The starting design was a helical minibinder of 93 residues, modeled against 8-oxo-dGTP diphosphatase with its first and third helices making most of the contact.

Starting binder: DDDFVIEFLRMSLDDQKKVVKYLRKLKNGEELEEDEALFIKRFERKLSQFKEEDFEEIEEEIKKDKDEKYRKIAMEALKESKEYWKKIKKRNQ

Target: MKKISVVAAVIQYQNEVLCVQRNVSKFDYISYKYEFPGGKIEKQETPEQAIIREIQEELCMDIMIDSHLITVDHDYPDFSIELKTFLCKTKTKSLKLIEHIDSQWLKIQDLSKLDWADADKPIIKELLKNDI

Modelled complex:
């Protein structure tokens, strides 16, 4: 089974976090699902370098990394993912959607209202447990 | 490692259509709007890391898909991407 190493950012502004929605995909288990923004870790990058780069490229947003939150290992039907997730902050909510079709800023207690990709669900559980 | 193969296959159908549209605009000497240029800049950076073997593997995976509309969109995007990739490689960096 093919495996990818990815990073994700829980981007905080005041008491809200950024959620983004994927566009239509041939893989129905991620099609139109919400996720925390991020992407593939490339060779020669640290995970921290990767998340800063990915957020700038996907959202035109500058972030600051606070800490590692959780690493999720998830098996989808067609590939496996290792998802290193960081708590991050931004100074503004300003963003541009390059590949995603929606963005929402939500309080942690409201995250369950969205239809999340399965790999991201443990991140939500971690956030609720720690009230971060 | 097949990271780039999966990354291409994970692209949305709309993004695959954008690849075709924007790369054809570049071929025709047309100016890209700001958001289109940002999209292509990100795409080009990923594409520059592809090997020729990646295109062959992506093609095989597309052909396995039962959805004819997907196969047509994805194959067109792959063709335009490989053509553009060759130009990137000729730039010698």
């Amino acid at each position: 089974m093919k495996k990818i190493s990815v990073v994700a950012a829980v981007i905080q502004y005041q008491n809200e976090v950024l959620c983004v929605q994927r566009n239509v995909s041939k893989f129905d288990y991620i099609s139109y699902k919400y996720e925390f923004p991020g992407g593939k870790i490339e060779k020669q990058e640290t995970p921290e370098q990767a998340i800063i780069r990915e957020i700038q490229e996907e959202l035109c947003m500058d972030i600051m990394i606070d800490s590692h939150l959780i690493t999720v290992d998830h098996d989808y039907p067609d590939f496996s993912i290792e998802l290193k997730t960081f708590l991050c902050k931004t100074k503004t909510k300003s963003l541009k959607l390059i590949e995603h079709i929606d963005s929402q800023w939500l309080k942690i207690q409201d995250l369950s209202k969205l239809d999340w990709a399965d790999a991201d669900k443990p991140i939500i559980k971690e956030l609720l447990k720690n009230d971060i | 490692d097949d990271d780039f193969v999966i990354e291409f296959l994970r692209m949305s159908l709309d993004d695959q259509k954008k690849v075709v549209k924007y790369l054809r605009k570049l071929k025709n000497g047309e100016e890209l709007e700001e958001d289109e240029a940002l999209f292509i800049k990100r795409f080009e950076r990923k594409l520059s890391q592809f090997k020729e073997e990646d295109f062959e593997e992506i093609e095989e995976e597309i052909k396995k898909d039962k959805d004819e509309k997907y196969r047509k969109i994805a194959m067109e995007a792959l063709k335009e991407s490989k053509e553009y990739w060759k130009k990137i490689k000729k730039r010698n960096q």

The structures were computed rather than measured, so every effect on binding drawn from them is a prediction.

On binder helix 1, I6, L9 and R10 covered a hydrophobic patch formed by target I4, F27 and F79, while D2 and D3 paired with target K2 and K40. The turn into helix 2 ran along the target's R22–V24 loop. From helix 3, R42 reached into a cluster of target glutamates, E54, E57, E58 and E99, and R45 bridged to target E42 and E57. This design was the first baseline, and each step was made on the baseline of the moment.

The first step was S12->D with Q49->K, and the predicted call was no real difference. In the binder's loop, S12 had rested against target N23; the aspartate added a hydrogen bond to that residue's backbone and a salt bridge to target R22. On helix 3, K49 turned a hydrogen bond with target E42 into a salt bridge. Losses elsewhere, including the bridge from binder K46 to target E99, may have offset these gains. Neither replacement was kept.

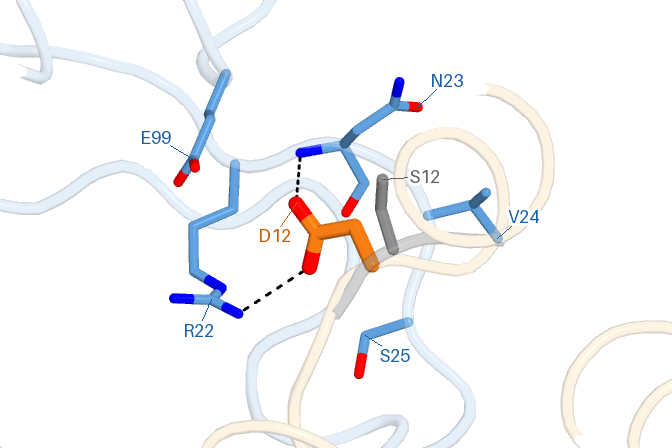
S12->D beside target R22, N23 and V24, with the old side chain gray, the new one orange and target residues blue. Each close-up shows one of several predicted models, with close polar atoms joined by dashes; the text goes by what most predictions agree on, which may be fewer bonds.

Against the target, D2->E with R10->F made for an essentially unchanged binder in the model. Binder E2 lost the salt bridge to target K2. F10 kept target F27 and F79 and reached I30, but gave up I4 and the backbone hydrogen bond to R22. The patch apparently accepted a ring in place of arginine, and the baseline stood.

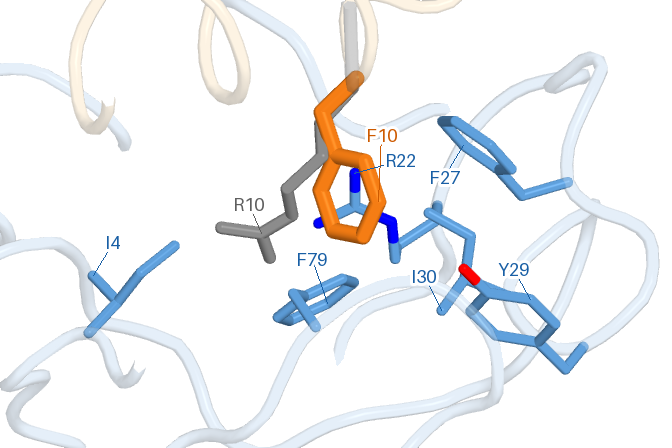
R10->F among target I4, R22, F27, I30 and F79.

L9->F with R45->I was evaluated next, and the prediction was strongly unfavorable. Binder L9 had leaned on target F27, and R45 had paired with target E42 and E57. Isoleucine cannot make those salt bridges, which is a plausible cause, but the variant could not be placed reliably and the bulkier F9 may have contributed.

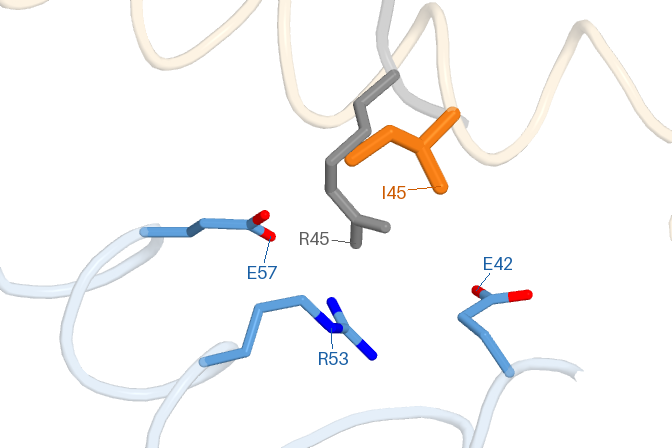
R45->I near target E42, R53 and E57.

In simulations of the complex, R10->Y alone bound about as favorably as the baseline. The tyrosine lay against target F27 and F79, without arginine's contacts to I4 and R22. This suggested that binder position 10 needed no positive charge, although the ring brought no advantage and was not retained.

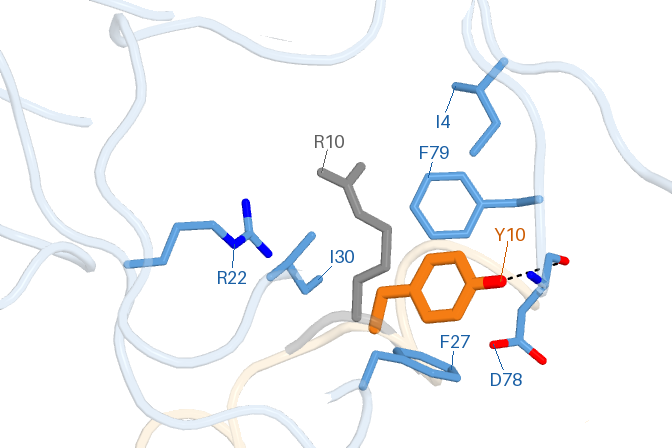
R10->Y with target I4, R22, F27 and F79.

Basically, S12->D with D15->N pushed predicted binding sharply upward. Binder D12 again engaged target R22 and the N23 backbone. On helix 2, D15 had sat close to the like charge of target E99, whereas the neutral asparagine packed against it and hydrogen-bonded to its backbone. Since S12->D had made little difference alongside Q49->K, relief of that repulsion probably mattered, though D15->N was never tested alone. Both entered the baseline.

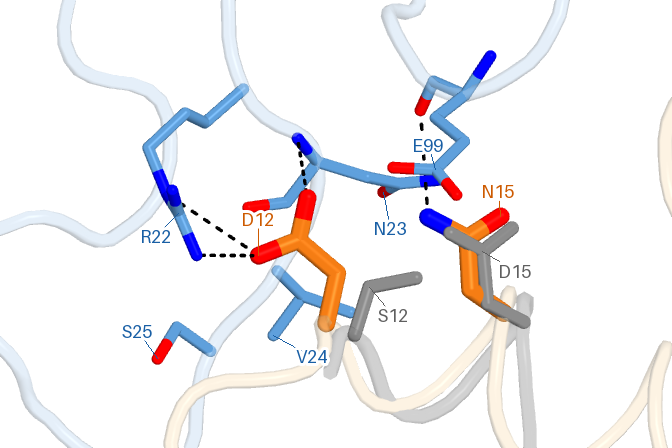
S12->D and D15->N alongside target R22, N23, V24 and E99.

Against this new baseline, R10->Y with R45->Q lost heavily on predicted affinity. No dependable pose emerged. The tyrosine had been tolerated earlier, so suspicion fell on binder position 45, where glutamine is polar but lacks the charge to pair with target E42 and E57.

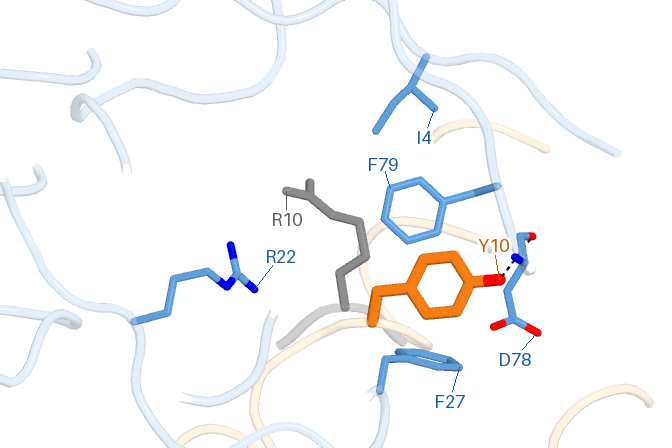
R10->Y amid target I4, R22, F27, D78 and F79.

For D2->M with R45->Y, the computed call was much worse. In the baseline, binder D2 bridged to target K40 and hydrogen-bonded to the backbone of K43, so both replacements removed paired charges. The variant's placement was uncertain, but hydrophobic, polar and aromatic substitutes for binder R45 had now all accompanied large losses.

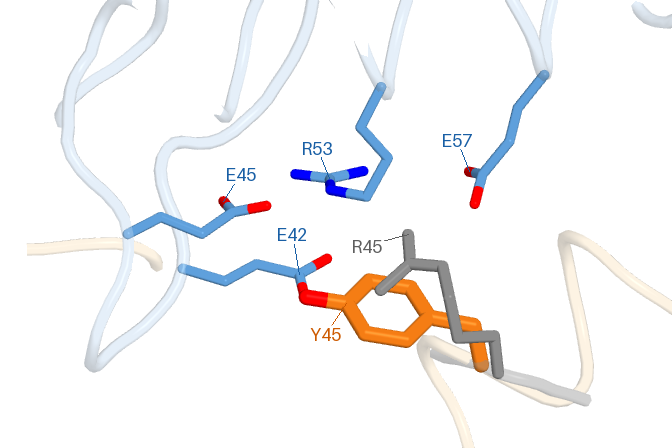
R45->Y, laid onto the earlier design's pose, near target E42, E45, R53 and E57.

E34->G with R42->Y made for a much poorer predicted binder. On helix 3, glycine gave up the salt bridge from E34 to target K96. Y42 still packed into the target's acidic cluster and hydrogen-bonded to E99, but the bridges to E54, E57, E58 and E99 were gone. Filling that site seemed a poor substitute for balancing its charge.

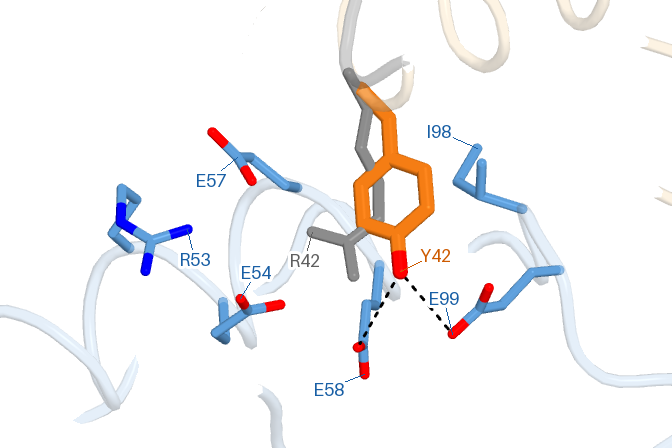
R42->Y facing target E54, E57, E58 and E99.

When I6->V was evaluated with R42->Y, the prediction was strongly unfavorable. Binder V6 preserved isoleucine's contacts with target I4 and F79 and also touched K2, while Y42 forfeited the same salt bridges as before. The shared tyrosine was therefore the likelier cause in both steps.

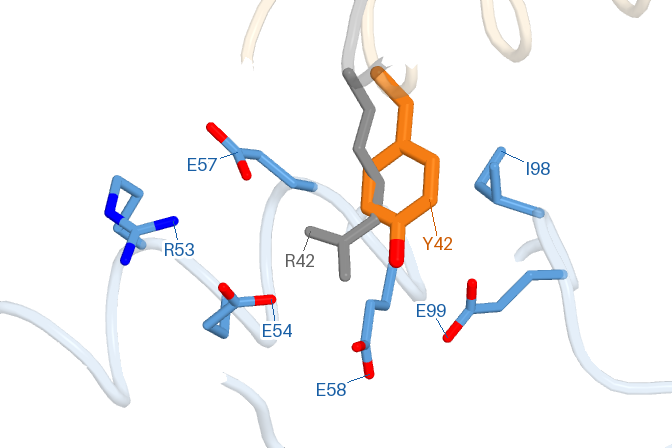
R42->Y surrounded by target R53, E54, E57, E58, I98 and E99.

In simulations, the variant carrying D12->S and R42->K bound far less favorably than the baseline. Serine removed the binder's charged partner for target R22. Lysine kept the charge at position 42 but lacks arginine's broad guanidinium group, which can engage several carboxylates at once. Either could have mattered, and there was no trustworthy pose to inspect.

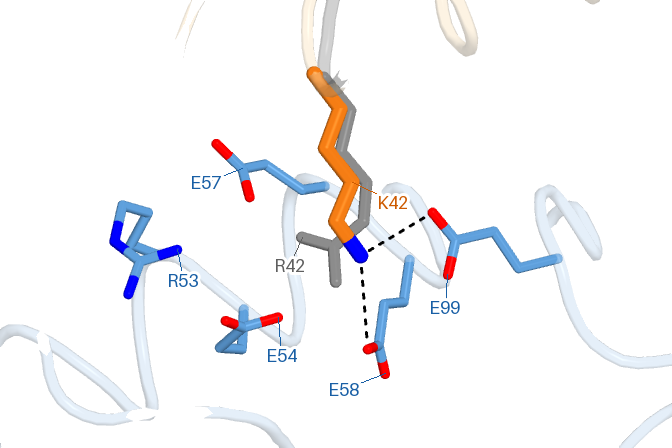
R42->K opposite target E54, E57, E58 and E99.

I6->R with K18->I pushed modeled binding steeply downward. Binder I6 had nestled against target I4 and F79, whereas K18, on helix 2, only grazed target I98. Putting a long, charged side chain on the hydrophobic patch was the more probable problem, although the model settled on no convincing arrangement.

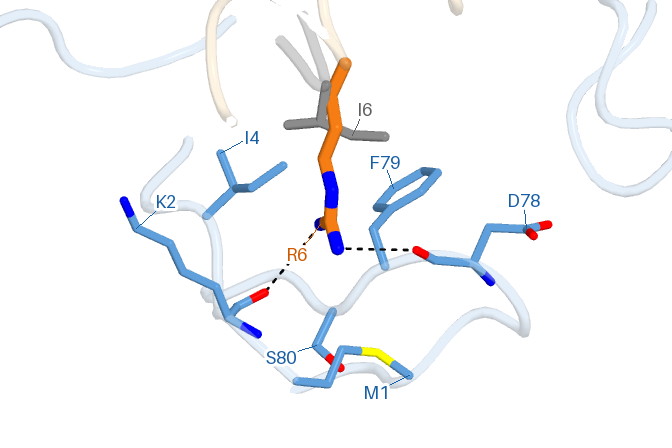
I6->R near target K2, I4, D78 and F79.

Against the baseline, D3->A with R10->M won on predicted affinity. Binder D3 had been paired with target K2; alanine rested on K40 instead. M10 kept the packing on target F27 and F79 and the backbone hydrogen bond to R22, losing I4 but also shedding the positive charge near R22. A flexible, neutral chain plausibly suited that spot, but the credit belonged to the pair, and both were carried forward.

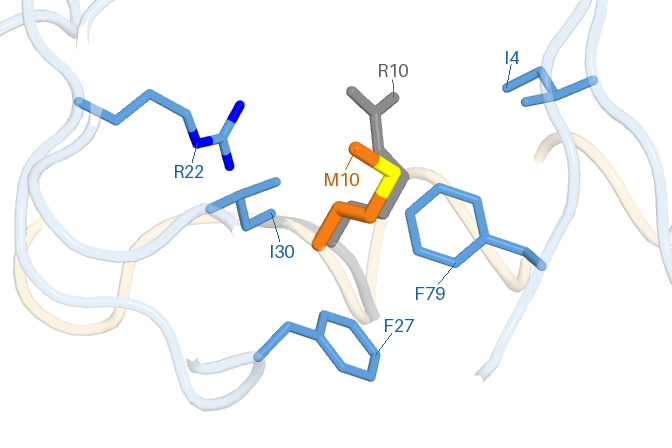
R10->M against target R22, F27 and F79.

For A3->D with N15->H, the predicted call was much worse. The restored binder aspartate formed a salt bridge with target K40, while histidine stayed against target E99 but lost the hydrogen bond to its backbone. Binder I6 also left target F79, and binder M10 lost its bond to target R22. These losses apparently outweighed the new ion pair.

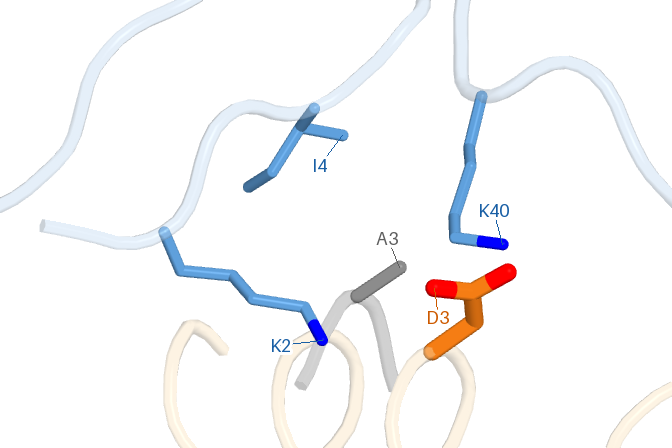
A3->D beside target K2, I4 and K40.

Against the target, F4->N made for a much better predicted binder. On helix 1, the phenylalanine had simply lain against target K40, and asparagine hydrogen-bonded to it. Binder E7 gained a salt bridge to the same lysine, and binder V5 and I6 picked up target K2 and K3, respectively. A smaller, polar residue seemed to let the helix seat more closely. This lone replacement joined the baseline.

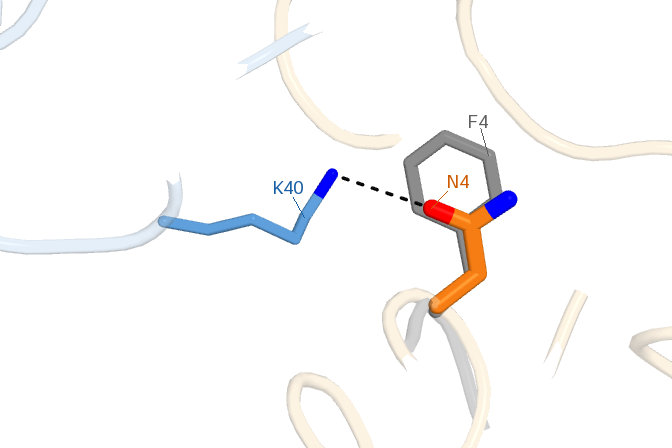
F4->N next to target K40.

L38->F with F39->I was then evaluated, and the computed call was unfavorable. Both helix 3 residues had packed against target I98, with F39 also touching E99. F38 lay against target E57 instead, and I39 hardly reached I98. Binder N15 and E34 also lost their bonds to target E99 and K96, so the original shapes probably fitted this loop better.

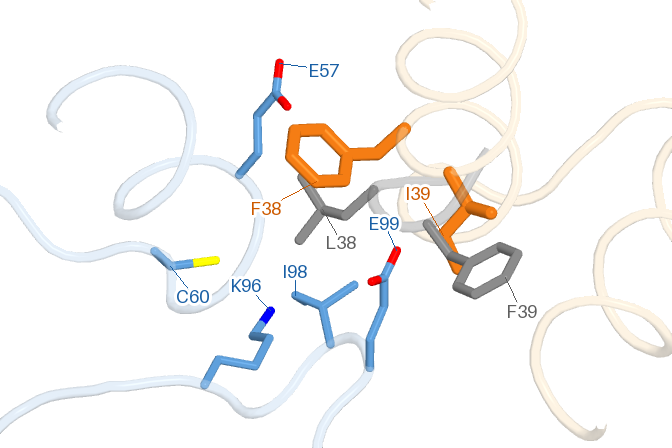
L38->F and F39->I around target E57, K96, I98 and E99.

In simulations, N15->K with Y70->E bound much less favorably than the baseline. Binder K15 exchanged the backbone hydrogen bond to target E99 for a salt bridge. On helix 5, Y70 had rested on target K26, but glutamate held no lasting contact despite its complementary charge. The added ion pair seemingly could not repay the lost hydrogen bonding and packing.

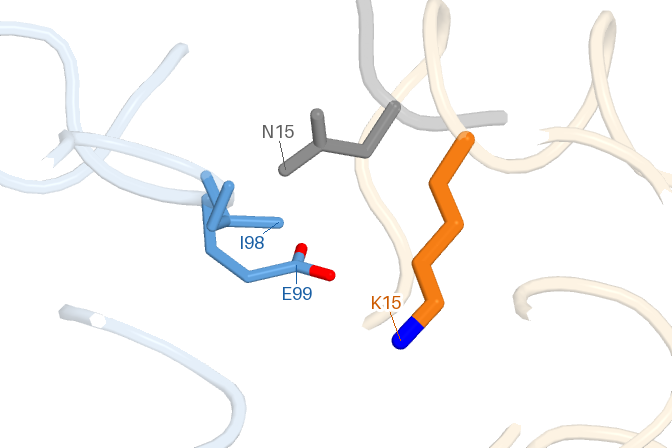
N15->K beside target I98 and E99.

Basically, A3->D with D12->S drove predicted binding far downward. Binder D3 touched target I4 and K40 just as alanine had, so its own contacts explained little. S12 lost the bonds to target R22 and N23, and neighboring binder L13 lost its backbone pairing with target V24. A loosened hold on that loop was a reasonable explanation, though A3->D had also featured in an earlier loss.

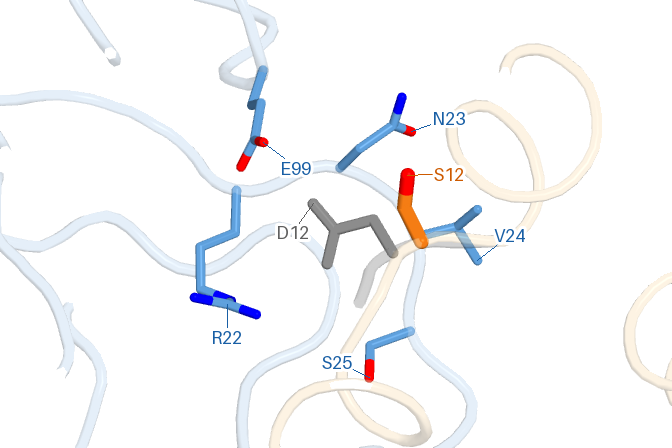
D12->S along target R22, N23, V24 and S25.

The best design carried D3->A, F4->N, R10->M, S12->D and D15->N. It was predicted to bind far better than the start, with a confidently modeled interface.

Final binder: DDANVIEFLMMDLDNQKKVVKYLRKLKNGEELEEDEALFIKRFERKLSQFKEEDFEEIEEEIKKDKDEKYRKIAMEALKESKEYWKKIKKRNQ

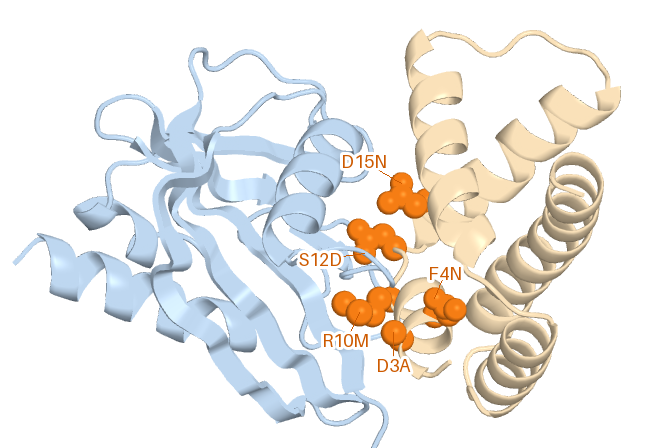
The final complex, with the target pale blue, the binder pale orange and side chains that differ from the start as orange spheres.

Taken together, the predictions favored arginines at binder positions 42 and 45, facing the target's glutamates. Every variant that replaced either fared much worse, even with lysine at 42, although each carried another replacement too. Over target I4, F27 and F79, they favored hydrophobic side chains, with isoleucine at binder position 6 and methionine at 10, where aromatic rings were merely tolerated. Binder L38 and F39 against target I98, and binder Y70 against target K26, also appeared worth preserving.

Around these, the models preferred compact side chains: alanine at binder position 3, asparagine at 4 for target K40, aspartate at 12 for target R22 and N23, and asparagine at 15 for the backbone of target E99. Of those gains, only that at position 4 was isolated. The things to avoid appeared to be leaving the acidic cluster without its arginines, putting charge at binder position 6, setting an acid beside target E99, and giving up a backbone hydrogen bond for the sake of an extra salt bridge.